# Case Study: A Nanobody Against a WXG100 Family Type VII Secretion Target from Kribbella

Target, the WXG100 family type VII secretion target from Kribbella: MGNVPHPLRTYLLELQKSVQGVQQQLTGKLDRPHKNFAAGNIWAGPTADRWGTRLSDQRTSYNTELNRLGNEVAERLAKTPATCTEEEATDWKRRLGLA

Starting nanobody, numbered sequentially along the chain shown: QVQLQESGGGLVQAGGSLRLSCAASGGTSRISTMAWFRQAPGKAREFAAGINVKTGRTDYEDSVKGRFTISRDNAKNTMYLQMNSLKPEDTAVYYCAAEVSLLLIVDYDEEEYNYWGKGTQVTVSS

Computed backbone of the complex, before any changes:
């Protein structure tokens, strides 16, 4: 089939790890203000409500885009061979901006 | 939703030049790559040139390198293909294509392109 690792597959695997890492970080960081708000810790009134809504909207937007990227990476991985020829690898590195 | 309209095709003598245009309209904000494909009579449609609209990076099929130049006017959402030193082998229907992807690569496979124009005929006479 081929004799070197496929550069697109390597790129997609690294991107997948990055997406998953960002998803984990966003869940932890965005949840902390929400937990304090839900626990009734400090703030009430129209300003606090607007802040909670804005944080929730931003979290939803980021999660939607991250899920879209994760899905696209998974779909492309499924159709990318594990190996290719050296000539194909040189082409792909150029196309990915790695050469 | 995205609509692509080619123009600029025609008949030209070998050695001549043409400039093709592709205007994109509709929901164009998610377009990642625009490309020209061409289909010679009796042959499969093949990648000729492409441009990543976010980075400006271009790529060309080997037989057109140095003769064809792809460019884009972001304000007009219009892609151009300047074709110089035309040969009879360049005779084909030229199609504009656009890809919607979060991956910033120039794809050579037509299956990765979501939107297509109707094509414009380029004929190069001997």
């Amino acid at each position: 089939m081929g004799n070197v690792p496929h550069p697109l597959r390597t790129y997609l695997l690294e991107l997948q790890k990055s997406v998953q890492g960002v998803q984990q970080q966003l869940t932890g960081k965005l949840d902390r203000p929400h937990k304090n708000f839900a626990a009734g810790n400090i703030w009430a009134g129209p300003t606090a409500d607007r802040w909670g809504t804005r944080l929730s909207d931003q979290r939803t937007s980021y999660n939607t885009e991250l899920n879209r990227l994760g899905n696209e990476v998974a779909e492309r991985l499924a159709k990318t061979p594990a190996t290719c020829t050296e000539e194909e690898a040189t082409d792909w590195k150029r196309r990915l901006g790695l050469a | 939703q995205v609509q692509l309209q080619e123009s600029g095709g025609g008949l030209v003598q070998a050695g001549g030049s043409l400039r093709l245009s592709c205007a994109a309209s509709g929901g164009t904000s998610r377009i990642s790559t625009m490309a020209w494909f061409r289909q010679a009579p009796g042959k499969a449609r093949e990648f000729a040139a492409g441009i990543n609209v976010k980075t400006g990076r271009t790529d060309y099929e080997d037989s057109v390198k140095g003769r064809f130049t792809i460019s884009r006017d972001n304000a007009k959402n219009t892609m151009y293909l300047q074709m110089n030193s035309l040969k009879p082998e360049d005779t084909a229907v030229y199609y504009c294509a656009a890809e919607v992807s979060l991956l910033l690569i120039v794809d050579y496979d037509e299956e990765e392109y979501n939107y297509w124009g109707k094509g414009t005929q380029v004929t190069v006479s001997s």

All structures and binding outcomes described here were computed by a structure prediction model; none was measured in a laboratory.

## 1. S101Y

S101 sat in CDR3 of the binder, where it hydrogen-bonded to the target's E72. The substitution put a large aromatic residue in place of a small polar one. Checked in silico, S101Y looked like a severe binder downgrade, and the baseline was kept. The model gave no reliable placement for Y101. One plausible reason is that tyrosine was too bulky for a site that had held serine.

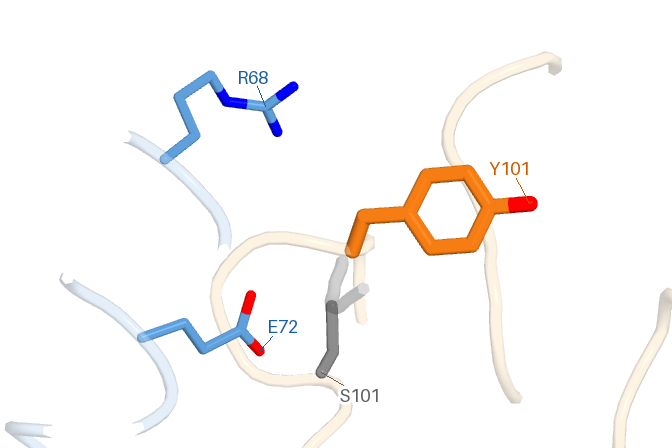
S101Y laid onto the earlier design's pose, with the old side chain gray, the new one orange, and the target's R68 and E72 blue. Only one of the repeated predictions is pictured each time, with dashes for its possible hydrogen bonds; the discussion ignores those that don't recur across predictions.

## 2. L103F and V106A

Both substitutions fell in CDR3. L103 packed against the target's L12, E72 and R76, while V106 hydrogen-bonded through its backbone to the target's R95. Following L103F and V106A, the binder was predicted to bind the target far more weakly, so neither was carried forward. Neither new residue was placed with confidence. Phenylalanine is larger than leucine and alanine smaller than valine, so either change might have disturbed the fit; the pair cannot say which.

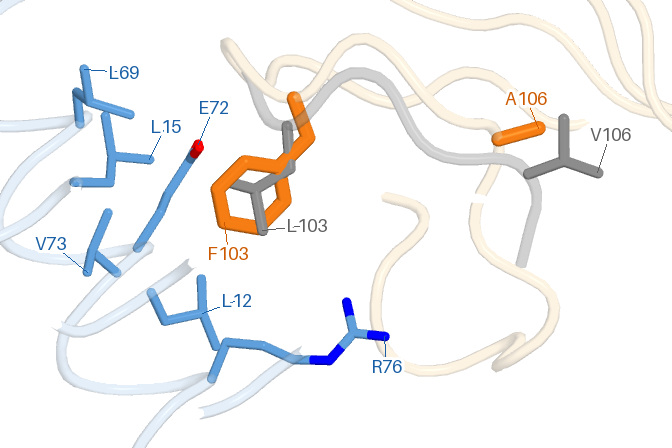
L103F and V106A beside the target's L12, L15, L69, E72, V73 and R76.

## 3. S101N

This variant returned to S101 and its hydrogen bond to the target's E72, replacing serine with asparagine, which is also polar but larger. Predicted binding after S101N was weaker, though the drop was smaller than with tyrosine, and the baseline stood. N101 had no dependable modelled position. Polarity alone was apparently not enough here, and the added size may have counted against it.

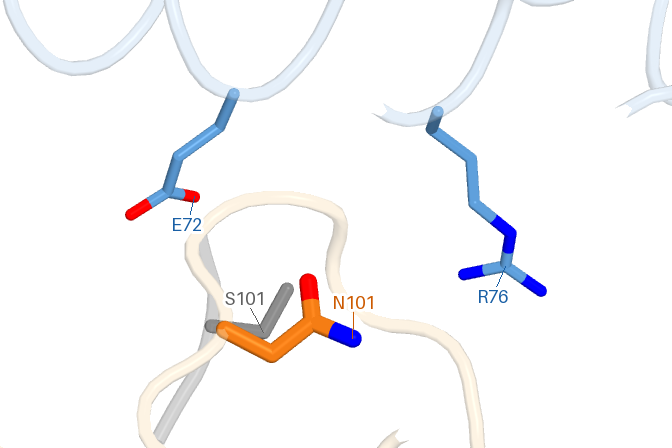
S101N beside the target's E72 and R76.

## 4. D59E

D59, in CDR2, formed a salt bridge with the target's R94. Glutamate carries the same negative charge on a side chain one carbon longer. I'd call D59E a predicted winner for binding the target, by a plain margin, and E59 joined the baseline. The salt bridge to R94 was still there, so the listed contacts do not explain the gain. The extra length may simply have suited this arginine better.

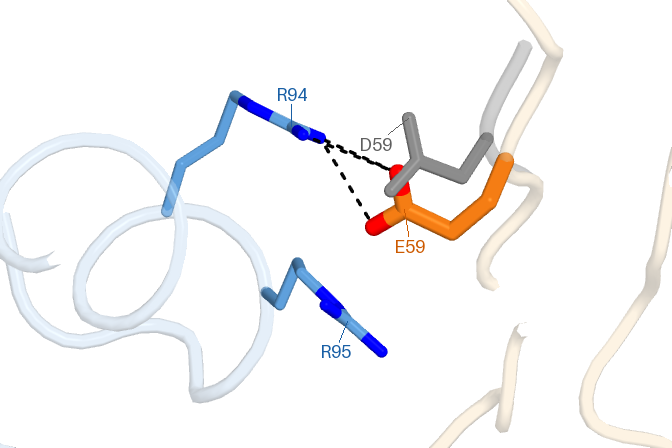
D59E beside the target's R94 and R95.

## 5. L103V and D107Q

L103 packed on the target's L12, E72 and R76, and D107, also in CDR3, made a salt bridge with R76. Valine shortened the first side chain, and glutamine removed the charge from the second. Introduced into this binder, the two were a large predicted setback for binding and were dropped. Neither residue was confidently positioned. Uncharged glutamine cannot form a salt bridge with R76, which may have contributed, but the two effects were not separated.

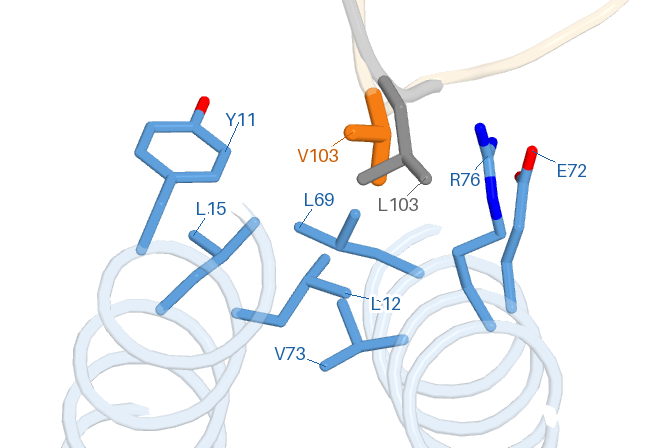
L103V laid onto the earlier design's pose, beside the target's Y11, L12, L15, L69, E72, V73 and R76.

## 6. S101A, L103F, Y108K and E111S

Four CDR3 residues changed together. S101 hydrogen-bonded to the target's E72; L103 packed on L12, E72 and R76; Y108 packed on R95; and E111 made only marginal contact with K79. With all four in place, predicted binding fell, and the baseline was unchanged. F103 reached more of the target, adding L15 and V73, and K108 gained a salt bridge with D91. However, A101 kept only a faint contact with E72, and S111 had no steady one. K108 also lay near R94 and R95, where repulsion between like charges may have offset its gain.

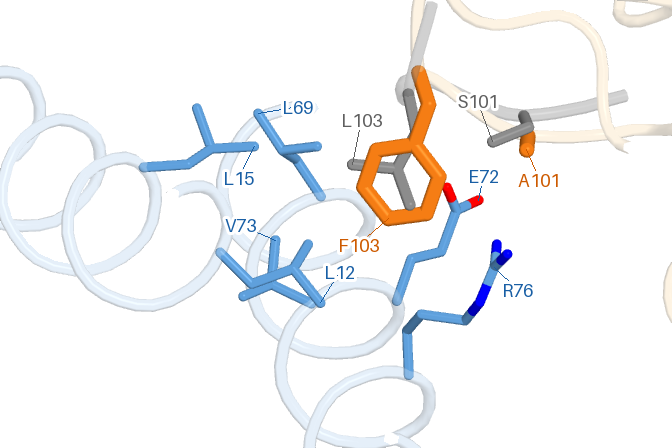
L103F and S101A beside the target's L12, L15, L69, E72, V73 and R76.

## 7. S101G and L103F

Here the substitutions removed the side chain of S101, which hydrogen-bonded to the target's E72, and enlarged L103, which packed on L12, E72 and R76. Checked in silico, the pair looked like a binder downgrade, and it was not adopted. F103 again spread its packing to the target's L15 and V73, while G101 had little contact with E72. The lost hydrogen bond may have outweighed the added packing, although neither change was tested alone.

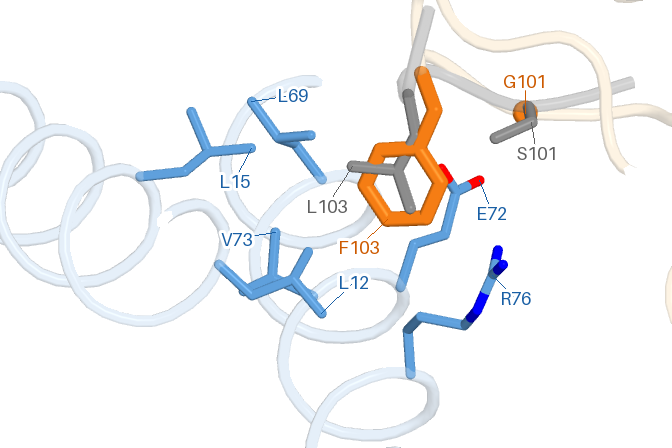
L103F and S101G beside the target's L12, L15, L69, E72, V73 and R76.

## 8. R57D and V106I

R57, in CDR2, hydrogen-bonded to the backbone of the target's R94 and packed on R95, yet its positive charge lay close to that of R94. V106, in CDR3, made a backbone hydrogen bond to R95. Following R57D and V106I, the binder was predicted to bind the target more strongly, and both entered the baseline. D57 had no steady contact, while I106 kept the backbone bond. Relief of the charge clash with R94 is a reasonable inference, but the larger isoleucine may have helped too.

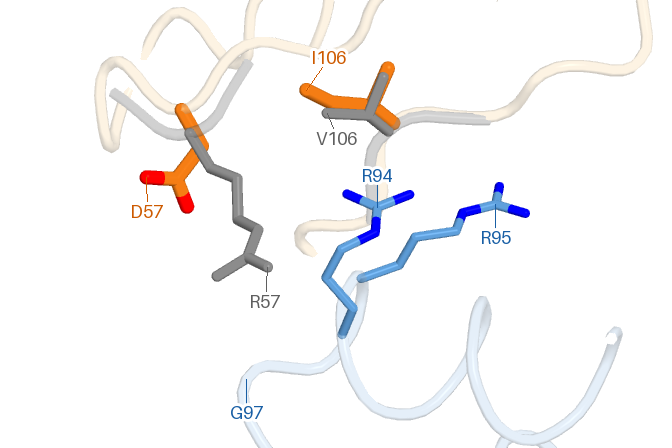
R57D and V106I beside the target's R94, R95 and G97.

## 9. K54R, E99R, L102F and E112D

K54 in CDR2 and E99 in CDR3 had no steady target contact. L102 packed on the target's R68 and L69 and made a backbone hydrogen bond to E72, while E112 formed salt bridges with R76 and K79. Predicted binding after these four substitutions was far weaker, and none was kept. R54 and R99 still touched nothing steadily, and F102 added packing on E72. D112 kept K79 but lost R76, perhaps because aspartate is shorter. Elsewhere, L103 lost its packing on E72 and Y108 its hydrogen bond to R94.

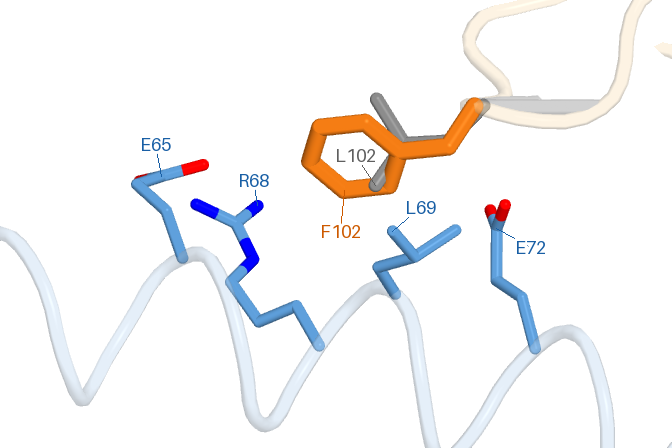
L102F beside the target's E65, R68, L69 and E72.

## 10. L102V

This variant changed only L102, the CDR3 residue that packed on the target's R68 and L69 and hydrogen-bonded through its backbone to E72. I'd call L102V a heavy predicted loser for binding the target, and leucine stayed in the baseline. V102 kept the backbone bond and packed on L69 and E72, but no longer on R68. Valine's smaller side chain may have given up useful coverage of that arginine.

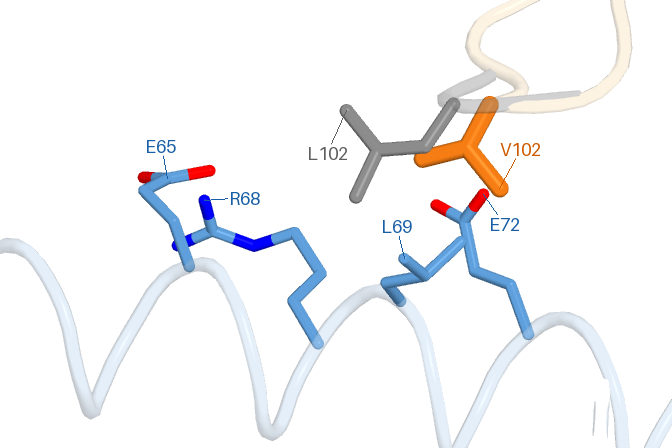
L102V beside the target's E65, R68, L69 and E72.

## 11. S101Y, I106A, D107Y and E112K

All four positions lay in CDR3. S101 hydrogen-bonded to the target's E72, I106 made a backbone hydrogen bond to R95, D107 a salt bridge with R76, and E112 salt bridges with R76 and K79. Introduced into this binder, the set was a large predicted setback, and it was set aside. None of the new residues had a trustworthy position. Two acids facing basic target residues were lost, one of them to a lysine, which probably hurt.

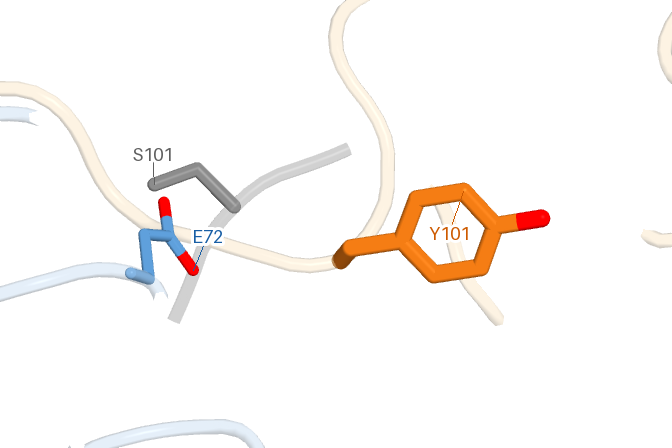
S101Y laid onto the earlier design's pose, beside the target's E72.

## 12. E59G and L102V

E59 held its CDR2 salt bridge with the target's R94, and L102 packed on R68 and L69 with a backbone hydrogen bond to E72. With E59G and L102V in place, predicted binding fell sharply, and the baseline remained. The model could not settle either residue. Glycine has no charge to offer R94, but L102V alone had already been costly, so the share due to E59G is unknown.

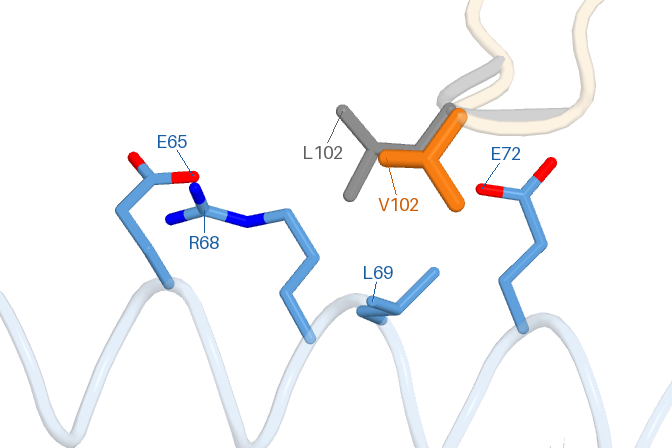
L102V beside the target's E65, R68, L69 and E72.

## 13. L103F and Y108R

L103 packed on the target's L12, E72 and R76. Y108, also in CDR3, hydrogen-bonded to R94 and packed on R95. Checked in silico, L103F with Y108R looked like a drastic binder downgrade, and neither was retained. Both new residues were left without a clear placement. An arginine at 108 would bring positive charge toward R94 and R95, a likely liability, though the variant does not isolate it.

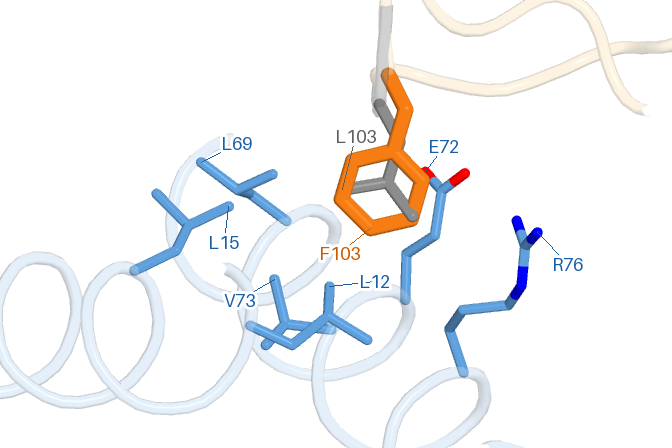
L103F beside the target's L12, L15, L69, E72, V73 and R76.

## 14. R30P

R30, in CDR1, lay close to the target's R68, which carries the same charge. Proline removed the binder's charge. Following R30P, the binder was predicted to bind the target about as strongly as before, and R30 stayed in the baseline. P30 made no steady contact. Since R30 had offered no listed attraction, there was perhaps little to lose.

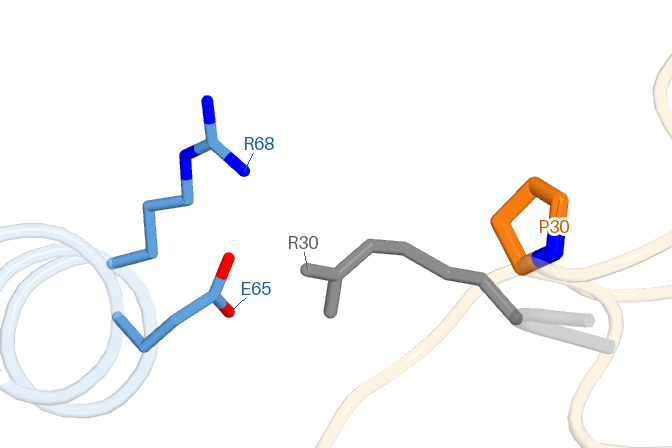
R30P beside the target's E65 and R68.

## 15. E99K and L103N

E99 had no steady contact with the target, whereas L103 packed on its L12, E72 and R76. Predicted binding after E99K and L103N was far weaker, and the baseline was unchanged. Neither residue was placed convincingly. Asparagine is polar and a poor match for the greasy side chain of L12, which may be part of the reason.

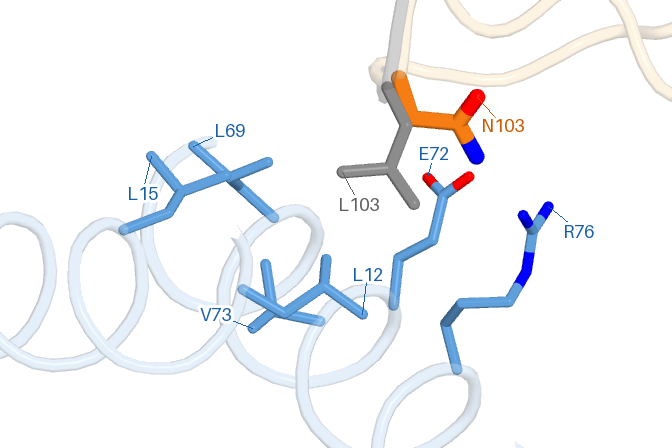
L103N laid onto the earlier design's pose, beside the target's L12, L15, L69, E72, V73 and R76.

## 16. S101G, L103V, Y108L and E112D

These CDR3 substitutions touched four contacts: S101 with the target's E72, L103 with L12, E72 and R76, Y108 with R94 and R95, and E112 with R76 and K79. I'd call the combination a clear predicted loser for binding the target, by a large margin, and it was rejected. No new residue had a confident position. Leucine at 108 cannot supply a side-chain hydrogen bond to R94, one possible cause among several.

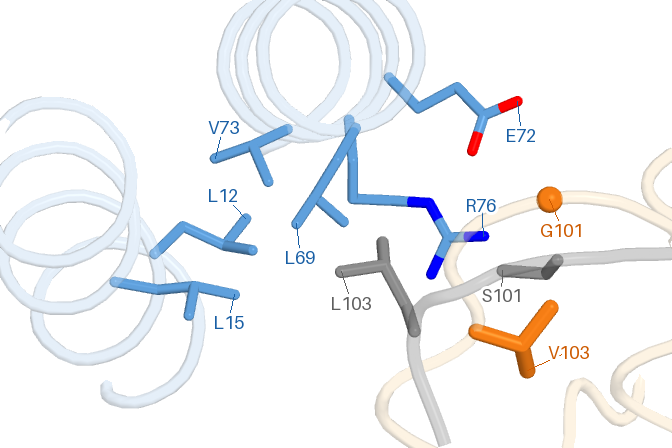
L103V and S101G beside the target's L12, L15, L69, E72, V73 and R76.

## 17. R30N and S101Y

R30 lay near the like-charged R68 of the target, and S101 hydrogen-bonded to E72. Introduced into this binder, R30N with S101Y was a large predicted setback, and neither was adopted. N30 had no steady contact. Y101 packed on E72, L102 gained packing there, and L103 gained a backbone hydrogen bond to it. These added contacts do not explain the loss, which does agree with the earlier result for S101Y alone.

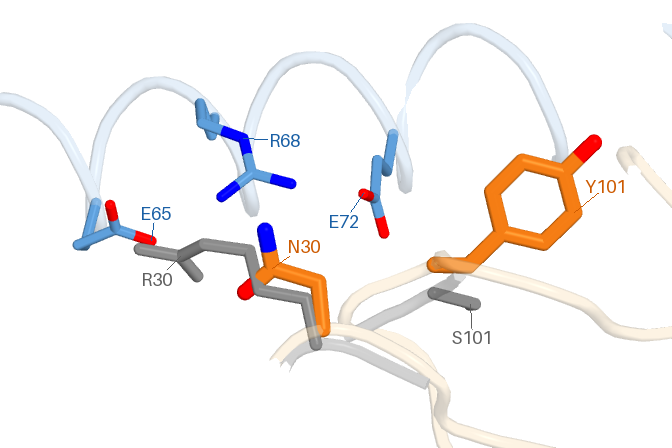
S101Y and R30N beside the target's E65, R68 and E72.

## 18. S101E and E112Q

S101 hydrogen-bonded to the target's E72, and E112 made salt bridges with R76 and K79. With S101E and E112Q in place, predicted binding dropped steeply, and the baseline held. Neither residue was modelled with confidence. Both substitutions worsened the charge match, setting an acid near E72 and removing one near R76 and K79, which plausibly contributed.

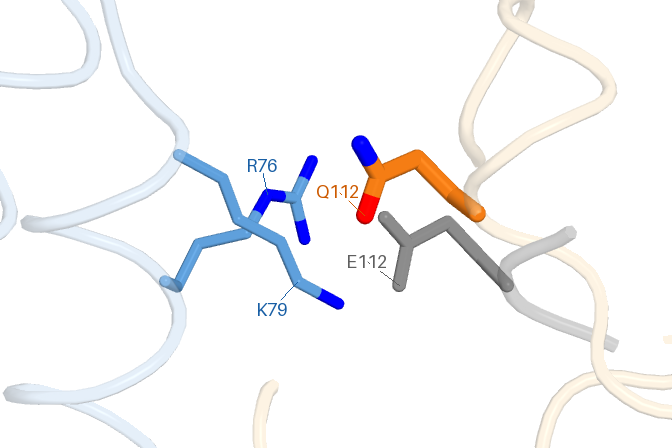
E112Q beside the target's R76 and K79.

## 19. S101R, L102V, D107E and N114H

S101 hydrogen-bonded to the target's E72; L102 packed on R68 and L69 and made a backbone hydrogen bond to E72; D107 formed a salt bridge with R76; and N114 had no steady contact. Checked in silico, the four together looked like a binder upgrade, and all entered the baseline. R101 packed on E72, V102 on R68, L69 and E72, and E107 added packing to its salt bridge. L103 gained packing on L69 and a backbone hydrogen bond to E72. Arginine's positive charge near E72 may have helped, but no single substitution can be credited.

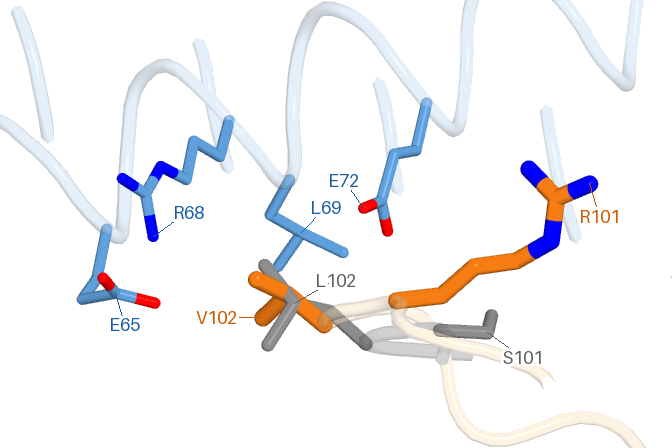
L102V and S101R beside the target's E65, R68, L69 and E72.

## The final design

This last baseline was the best design overall, predicted to bind far better than the start, with moderate confidence in its interface. It carried D59E, R57D, V106I, S101R, L102V, D107E and N114H.

Final nanobody: QVQLQESGGGLVQAGGSLRLSCAASGGTSRISTMAWFRQAPGKAREFAAGINVKTGDTEYEDSVKGRFTISRDNAKNTMYLQMNSLKPEDTAVYYCAAEVRVLLIIEYDEEEYHYWGKGTQVTVSS

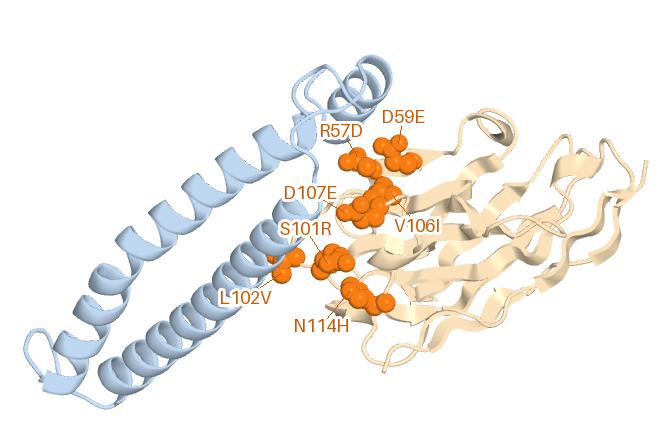
The whole final complex, target pale blue and binder pale orange, with side chains that differ from the start as orange spheres.

## What this target wants from a binder

The predictions favor acids facing the target's basic residues. At 59, glutamate beat aspartate opposite R94. At 107, an acid meets R76: aspartate served, glutamate came with the last gain, and glutamine and tyrosine appeared only in losing combinations. At 112, glutamate meets K79; aspartate, glutamine and lysine all came with losses, though never alone.

They also favor an aliphatic core. Leucine at 103 packs near L12, and valine, phenylalanine and asparagine there appeared only in losing sets. Position 102 depends on its surroundings: valine failed alone but belonged to the final improvement. I105 packs on W92 and was never varied. At 106, isoleucine keeps a backbone bond to R95 and arrived with a gain, while alanine came only with losses.

Position 101 faces E72. Tyrosine and asparagine each failed there alone, and alanine, glycine and glutamate failed in company; arginine succeeded, but only as part of a set. Tyrosine at 108 is the safer choice beside R94 and R95, since lysine, arginine and leucine all came with losses.

The main thing to avoid is positive charge directed at R94, R95, R76 or K79. Arginine is not needed at 57, where aspartate came with a gain, and at 30 proline did about as well.